# Residue replacements in a nanobody directed at a CBS domain-containing protein

The target is a CBS domain-containing protein, and the sequence used here may represent only one domain of it. The site considered comprises an arginine-rich helical stretch, neighbouring strand and loop residues, and a loop region near the C-terminus.

Target sequence: MRVADLMITPPIAVPPHATVRQAARRMDREAVGCVLVAEGDTLHGILTDRDLVVRALAPSATPESPVSEFMSAPAVTVDVADDLEAAYQVFRRTGVRRLPVLDGHRLVGLLAVDDLFLDVLQRLSDLLGPLSFSVLREGSAGPGPAAHRPIPSGARHDTPVEHRR

Starting nanobody (VHH) sequence: QVQLVESGGGVVQPGRSLRLSCAASGFTSNFGGMGWYRQAPGKQRELVAYISYTGRVTRYADSVKGRFTISRDNSKNTMYLQMNSLKPEDTAVYYCAREDDDDPDIYYWGQGTQVTVSS

Computed backbone of the complex, before any changes:
């Protein structure tokens, strides 16, 4: 599976001259904690709701200040053709929660660590289901423990980044 | 010139369905969220449903939850409202609205389409 298979497209972006107010409103409208700062398909940086609080609000910048003053640049990125294991290593190495996705130099998407983690959990759950069934059928030389129900697939992650932080 | 064109309104019996469409043109990007608003005679215009640019956020008025579904097709620059189980109190002029590409607090409005639910 490739980065392209899990990335959010189109990426939610604002131009470098957008105001802090406009960026905050975009975050609210899309229920995201992060926007990319880009001009067309050229990535300039990344801006989080934490950046707005810590870098703009706390030092009393006006809401009309341009986001380019507060964004993180350059951003750590991943290529659209990378496999998900490569992206996982970038997340692990850098500690960032979101990676802009490039196709060459062109911004094409955003990969969130939460979406990657859910995919990994789903794949593990699919594998463990057959393994749990196999263990039950084979039994052990002693009394085999009864199979317990699989770990529930209950928690959905389809909205948590947009609505929770 | 930006333009929003609603279609799909009409007269229908209670319990029936209608599908509204709003075609957007003249915008420089597709980054604007879109919504349906309605105004019944003697009442203020109210939000019916909202959908963000990516479609990942939707919001509905309590009076229409479970009956109405908003969707959008960004390849066609078109938003839809599927209205099921229509009631007489749904009678109103329905307006398409779209956020500005850069400032989501600026809205553009269509001319409206009449929906009448009568027994």
């Amino acid at each position: 599976m490739r980065v392209a298979d899990l990335m959010i497209t189109p990426p939610i972006a604002v131009p470098p001259h957008a105001t802090v107010r406009q960026a905050a409103r975009r975050m609210d409208r899309e229920a995201v904690g992060c926007v990319l700062v880009a001009e067309g398909d050229t990535l300039h940086g990344i801006l989080t709701d934490r950046d707005l609080v810590v870098r703009a609000l706390a030092p009393s910048a006006t809401p009309e200040s341009p986001v380019s003053e507060f964004m993180s640049a350059p951003a750590v990125t991943v290529d659209v053709a990378d496999d998900l294991e490569a992206a996982y290593q970038v997340f692990r190495r850098t500690g960032v929660r979101r990676l802009p996705v490039l196709d060459g130099h062109r911004l094409v998407g955003l990969l969130a660590v939460d979406d990657l983690f859910l995919d990994v959990l789903q794949r593990l759950s699919d594998l463990l289901g057959p393994l749990s069934f196999s263990v039950l059928r084979e039994g052990s030389a002693g009394p085999g423990p009864a199979a317990h129900r699989p770990i529930p697939s209950g928690a959905r992650h389809d909205t948590p980044v947009e609505h929770r932080r | 010139q930006v333009q929003l064109v609603e279609s799909g309104g009409g007269v229908v019996q209670p319990g029936r369905s209608l599908r509204l469409s709003c075609a957007a043109s003249g915008f420089t990007s597709n980054f604007g969220g879109m919504g349906w608003y309605r105004q019944a005679p003697g009442k203020q215009r109210e939000l019916v449903a909202y959908i963000s640019y990516t479609g990942r956020v939707t919001r509905y008025a309590d009076s229409v939850k479970g009956r109405f579904t908003i969707s959008r097709d960004n390849s066609k620059n078109t938003m839809y409202l599927q209205m099921n189980s229509l009631k007489p109190e749904d009678t109103a002029v329905y307006y398409c609205a779209r956020e500005d590409d850069d400032d989501p607090d600026i809205y553009y409005w269509g001319q409206g389409t009449q929906v009448t639910v009568s027994s």

All structures are computed, and the effect of each replacement is inferred from the modelled interface rather than measured. Each candidate is made from, and compared with, the best design so far, called the reference. Residues are numbered sequentially along each chain, not by an antibody scheme. All replacements are in the binder, whose three binding loops are CDR1, CDR2 and CDR3.

## 1. Phe31→Tyr and Ser52→Tyr

Combining Phe31→Tyr in CDR1 with Ser52→Tyr in CDR2 decreases predicted affinity. Neither the starting design nor this candidate can be placed reliably on the target, so contacts cannot explain the result. The starting design remains the reference.

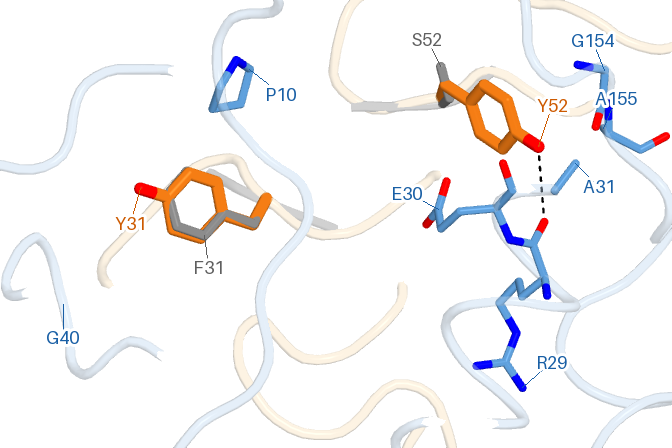
Phe31→Tyr and Ser52→Tyr, with the old binder laid onto the new pose, showing old side chains in gray, new ones in orange, and target residues including Pro10, Arg29 and Glu30 in blue. Dashes in these pictures mark polar contacts in a single prediction; some don't hold up in repeat predictions, and the text doesn't count them.

## 2. Phe31→Gly

With Phe31→Gly in CDR1, predicted affinity increases. The binder now adopts a defined pose, in which Gly31 grazes target Arg26. So slight a contact suggests that the benefit comes from removing a bulky ring or from glycine's greater backbone freedom. This candidate becomes the reference.

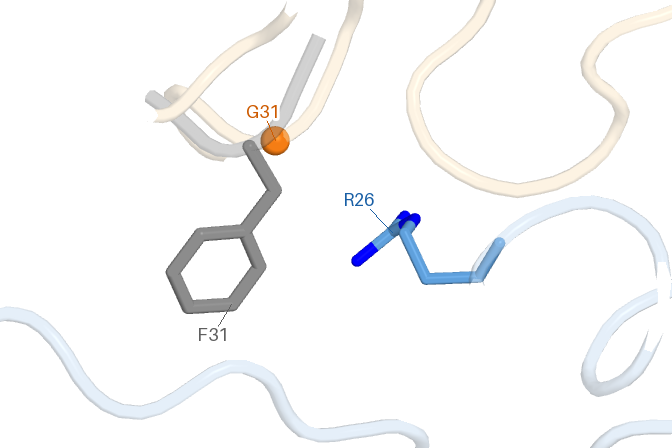
Phe31→Gly, shown with target Arg26.

## 3. Ser29→Arg and Asp102→Val

Ser29→Arg in CDR1 and Asp102→Val in CDR3 together increase predicted affinity. Binder position 29 makes no persistent contact before or after. Asp102 only brushes target Gln22, whereas Val102 rests against target Pro15, a suitable partner for a nonpolar side chain. The backbones of binder Gly31 and Asp100 also gain hydrogen bonds to target Arg26, and binder Asp103 meets target Gln22.

The contacts point toward the valine, but neither replacement is tested alone. Both are carried forward.

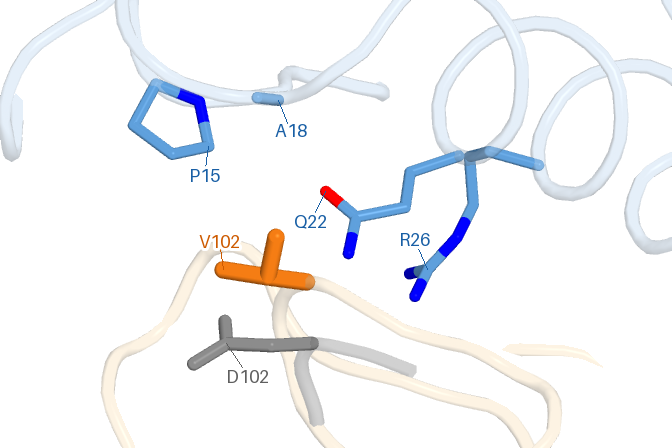
Asp102→Val, shown with target Pro15, Ala18, Gln22 and Arg26.

## 4. Pro104→Tyr

Pro104→Tyr in CDR3 leads to a decrease in predicted affinity. The proline lies against Arg25, Arg26 and Arg29 of the target helix, with a backbone hydrogen bond to the last. Tyrosine packs against the same arginines and hydrogen-bonds to Arg26, but the pose moves.

Although binder Val102 gains contact with target Gln22, binder Asp103 loses it. Binder Arg56 also leaves target Val32, and the backbone bond from binder Asp100 to target Arg26 breaks. Accommodating the larger ring seems to cost more than it adds, and Pro104 is retained.

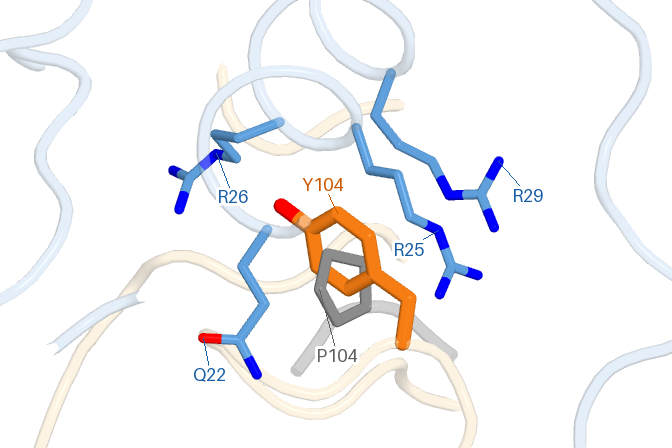
Pro104→Tyr and target Gln22, Arg25, Arg26 and Arg29, with the old binder superposed on the new pose.

## 5. Asp105→Tyr

Asp105→Tyr in CDR3 produces an increase in predicted affinity. The aspartate forms salt bridges with target Arg25 and Arg29, and the tyrosine instead packs against both. In the adjusted pose, binder Asp103 takes up a salt bridge with target Arg25 and binder Val102 reaches target Ala18, while binder Pro104 loses its backbone bond to target Arg29.

Arginine offers a flat guanidinium group and an aliphatic stem, both good surfaces for an aromatic ring. The gain plausibly comes from using that surface while a nearby acid supplies the charge pairing. This candidate is the new reference.

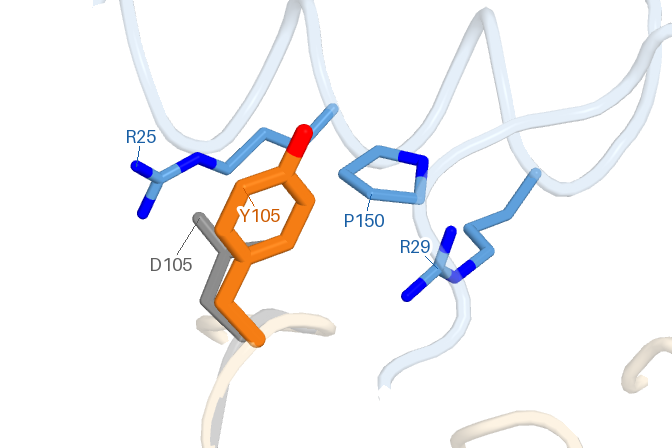
Asp105→Tyr and target Arg25, Arg29 and Pro150, with the old binder superposed on the new pose.

## 6. Gly33→Tyr and Tyr105→Asp

When Gly33→Tyr in CDR1 accompanies Tyr105→Asp in CDR3, predicted affinity decreases sharply. In the reference, Gly33 has no stable target contact and Tyr105 lies against target Arg25 and Arg29. The candidate has no reliable pose at all.

The reversion undoes the previous gain, yet candidate 3 holds a pose with Asp105 and differs from this one only at position 33. The added ring there is therefore the likely reason the pose is lost, perhaps through crowding. Neither replacement is kept.

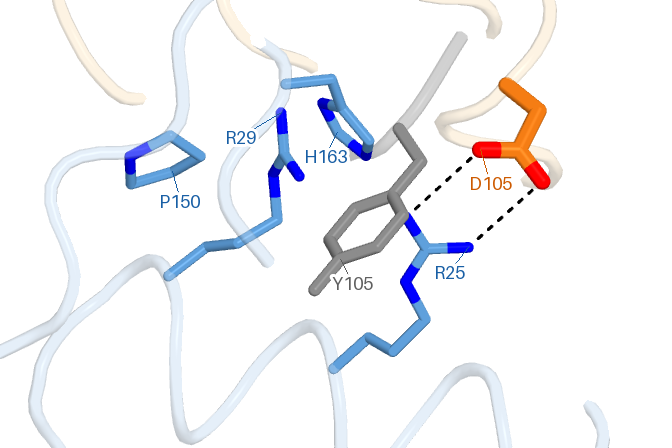
Tyr105→Asp, shown with target Arg25, Arg29, Pro150 and His163.

## 7. Pro104→Gln

Pro104→Gln in CDR3 causes a large decrease in predicted affinity. Where proline spans target Arg25, Arg26 and Arg29, glutamine packs only against Arg26. The binder moves, and its Asp103 parts from target Gln22. Since tyrosine also fares worse here, proline's compact ring and constrained backbone probably help fit the loop to the helix. The reference stands.

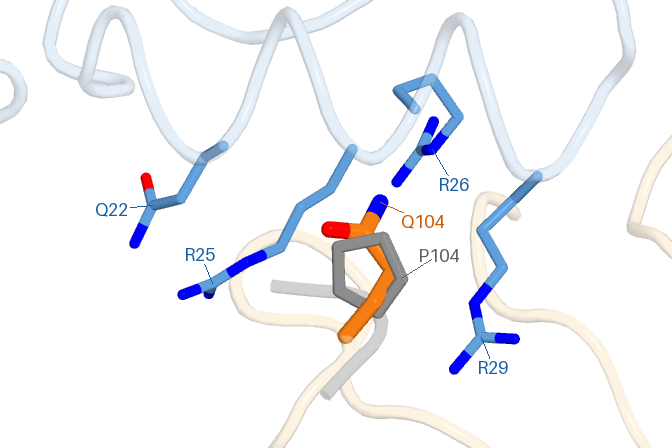
Pro104→Gln, shown with target Gln22, Arg25, Arg26 and Arg29.

## 8. Asp100→Glu

After Asp100→Glu in CDR3, predicted affinity is essentially unchanged. Asp100 has no lasting contact in the current reference, and the longer glutamate only just reaches target Arg26. A change of pose adds a salt bridge from binder Glu99 to target Arg26 and restores the backbone bond from binder Pro104 to target Arg29. These polar contacts bring no evident net benefit, and Asp100 stays.

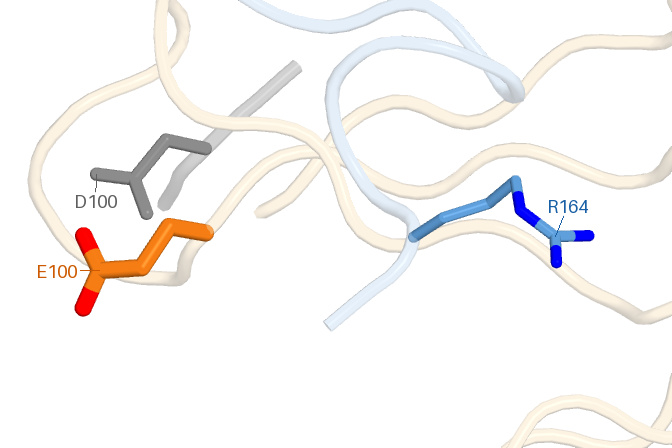
Asp100→Glu, shown with target Arg164.

## 9. Tyr50→Phe and Tyr105→Val

Pairing Tyr50→Phe in CDR2 with Tyr105→Val in CDR3 greatly decreases predicted affinity. Tyr50 sits against target Ile151, whereas Phe50 merely skims target Arg29. Val105 keeps the tyrosine's packing with target Arg25 but not with Arg29. As the pose changes, binder Thr54 leaves target Pro10 and Glu30, and binder Arg56 loses its hydrogen bond to the Glu30 backbone.

Valine may be too short to cover both arginines, although its effect cannot be separated from that of Phe50. Both replacements are discarded.

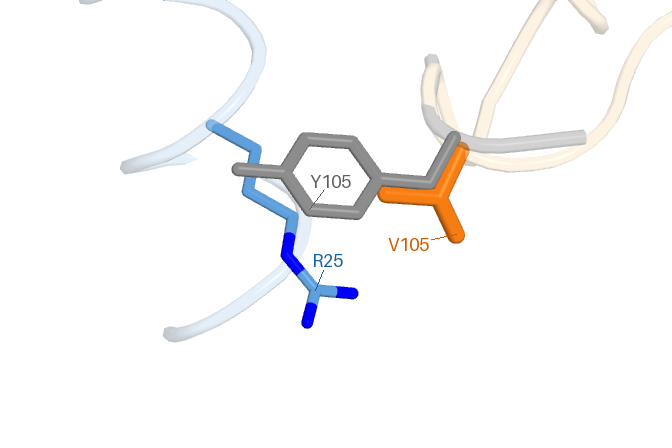
Tyr105→Val and target Arg25, with the old binder superposed on the new pose.

## 10. Arg56→Tyr

For Arg56→Tyr in CDR2, predicted affinity decreases. The arginine hydrogen-bonds to the backbone of target Glu30 and packs against Glu30 and Val32. Tyrosine makes only glancing contact with target Glu30 and Arg165. The repositioned binder regains the Pro104 backbone bond to target Arg29, but its Thr54 no longer packs against target Pro10 and Glu30. A long, flexible hydrogen-bond donor appears to suit this end of the helix better than a rigid ring, and Arg56 is retained.

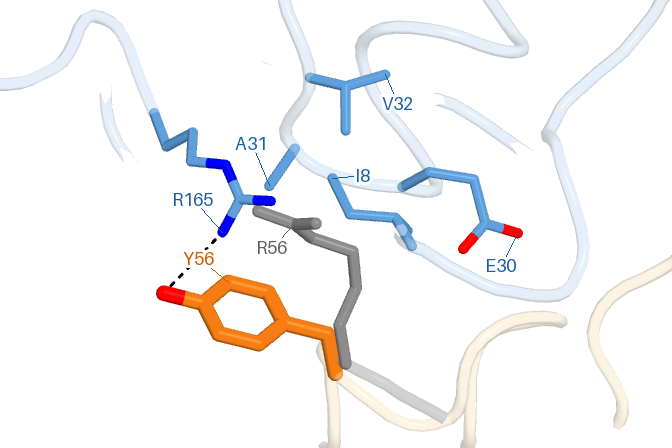
Arg56→Tyr, shown with target Ile8, Glu30, Ala31, Val32 and Arg165.

## 11. Tyr107→His

Tyr107→His in CDR3 leaves predicted affinity about the same. The tyrosine rests on target Ile151 and Pro152, while histidine finds no consistent partner in the altered pose. This contact with the C-terminal loop therefore seems dispensable. The reference keeps Tyr107.

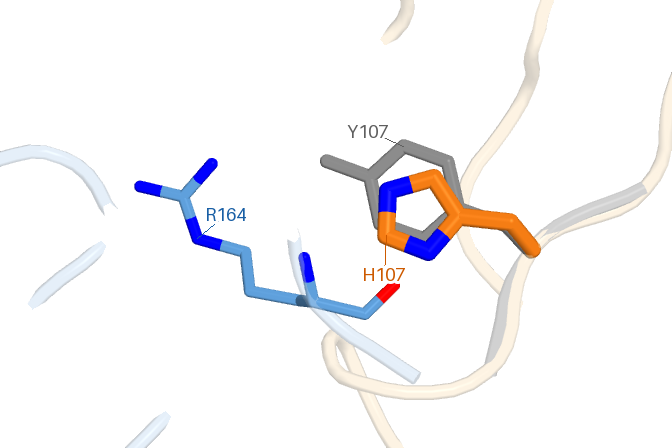
Tyr107→His and target Arg164, with the old binder superposed on the new pose.

## 12. Tyr50→Arg

With Tyr50→Arg in CDR2, predicted affinity holds roughly steady. Packing against target Ile151 gives way to a positive charge close to target Arg29. The pose also changes, so that binder Thr54 and Arg56 stop packing against target Glu30 and Arg56 loses its hydrogen bond there.

These changes look unfavorable and do not explain the neutral outcome. They also caution against blaming other decreases on lost Glu30 contacts alone. Tyr50 remains.

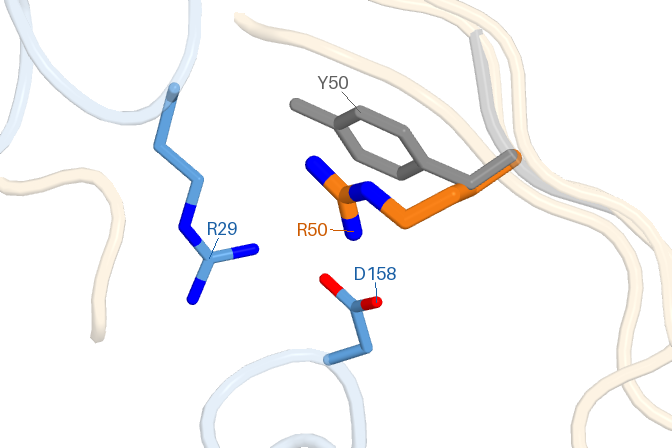
Tyr50→Arg and target Arg29 and Asp158, with the old binder superposed on the new pose.

## 13. Arg59→Tyr

Arg59→Tyr in CDR2 decreases predicted affinity by a wide margin. The arginine has only marginal contact with target Ile151, and the tyrosine has none that persists. In the new pose, binder Thr54 separates from target Pro10 and Glu30, and binder Arg56 loses its bond to the Glu30 backbone. Meanwhile, binder Glu99 gains a salt bridge to target Arg26, and binder Pro104 a backbone bond to target Arg29.

Arg59 may support the pose indirectly, but the contacts do not account for so large an effect. The replacement is dropped.

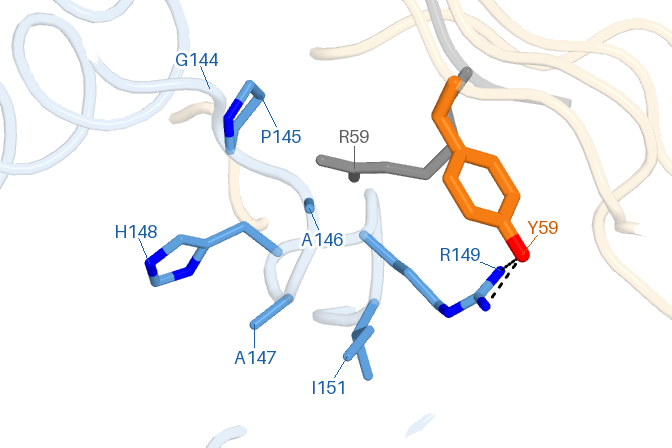
Arg59→Tyr, shown with target residues Gly144 to Arg149 and Ile151.

## 14. Val102→Leu

Val102→Leu in CDR3 makes little difference to predicted affinity. Valine contacts target Pro15, Ala18 and Gln22, and leucine, after a shift in pose, keeps only Pro15. Nonpolar contact with that proline may be the main requirement here. Val102 stays in the reference.

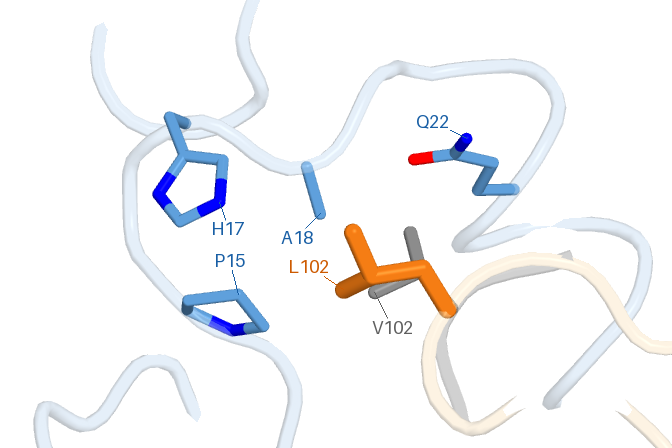
Val102→Leu and target Pro15, His17, Ala18 and Gln22, with the old binder superposed on the new pose.

## 15. Tyr53→Asn

Following Tyr53→Asn in CDR2, predicted affinity decreases. The backbone hydrogen bond to target Glu30 survives, but packing against target Pro10 does not. The pose moves, taking binder Arg56 from target Glu30 and Val32 to Ile8, while binder Glu99 and Pro104 gain the same polar contacts as in candidate 13. Aromatic rings stack well on proline, and the small, polar asparagine is probably a poor substitute. Tyr53 is retained.

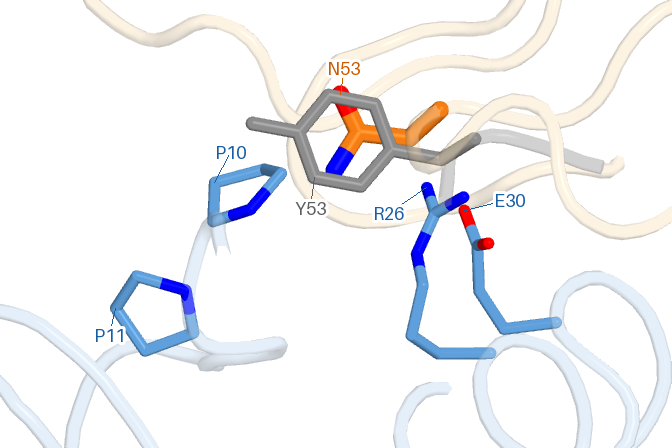
Tyr53→Asn, shown with target Pro10, Pro11, Arg26 and Glu30.

## 16. Gly31→Leu

Gly31→Leu in CDR1 decreases predicted affinity. Both residues make a backbone hydrogen bond to target Arg26, but with leucine the binder shifts and its Val102 loses target Ala18. Together with the comparison against phenylalanine, this suggests that position 31 benefits from minimal bulk or a flexible backbone. Gly31 is kept.

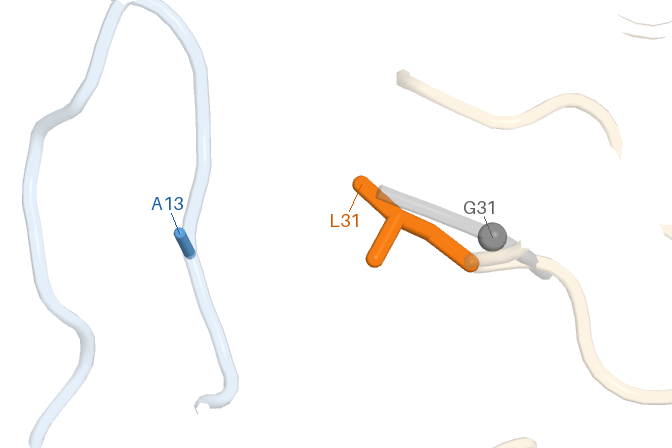
Gly31→Leu, shown with target Ala13.

## Final design and preferences of the site

Candidate 5 is the best design overall, carrying Ser29→Arg, Phe31→Gly, Asp102→Val and Asp105→Tyr. Its predicted affinity is far higher than that of the starting design, and its interface is modelled with moderate confidence.

Final sequence: QVQLVESGGGVVQPGRSLRLSCAASGFTRNGGGMGWYRQAPGKQRELVAYISYTGRVTRYADSVKGRFTISRDNSKNTMYLQMNSLKPEDTAVYYCAREDDVDPYIYYWGQGTQVTVSS

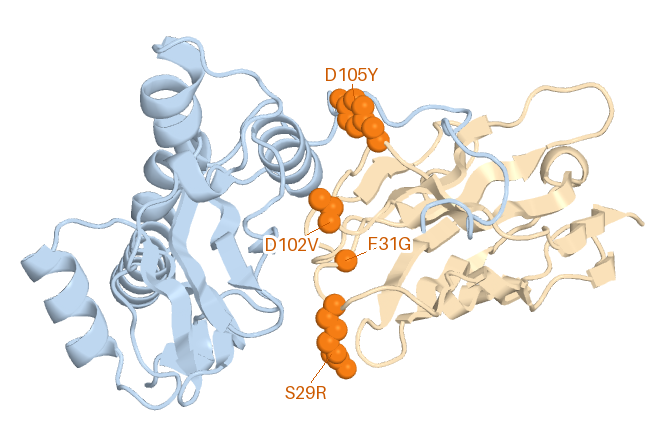
The whole final complex, with the target in pale blue, the binder in pale orange, and side chains that differ from the start as orange spheres.

The predictions favor a CDR3 that covers the target helix with rings flanked by acids. Binder Pro104 packs against target Arg25, Arg26 and Arg29, and Tyr105 against Arg25 and Arg29. Binder Asp103 and Glu99 form salt bridges with target Arg25 and Arg29, respectively, though neither acid is tested by replacement. A nonpolar valine or leucine at binder position 102 suits target Pro15, and the backbones of binder Gly31 and Asp101 hydrogen-bond to target Arg26.

In CDR2, the predictions favor an aromatic Tyr53 against target Pro10 and a long, hydrogen-bonding Arg56 beside target Glu30 and Val32. Binder Ser52 and Thr54 add hydrogen bonds to Glu30, and arginine is preferred to tyrosine at binder position 59 despite little direct contact. Binder positions 50 and 107, which touch the target's C-terminal loop, each tolerate the one replacement tested there alone.

The changes to avoid in the binder, according to these predictions, are bulky side chains at positions 31 and 33, removal of Pro104 or of the rings at 53 and 105, and tyrosine at 56 or 59. Charge matching alone is an unreliable guide to this arginine-rich site, where the predictions favor aromatic packing over salt bridges at binder position 105.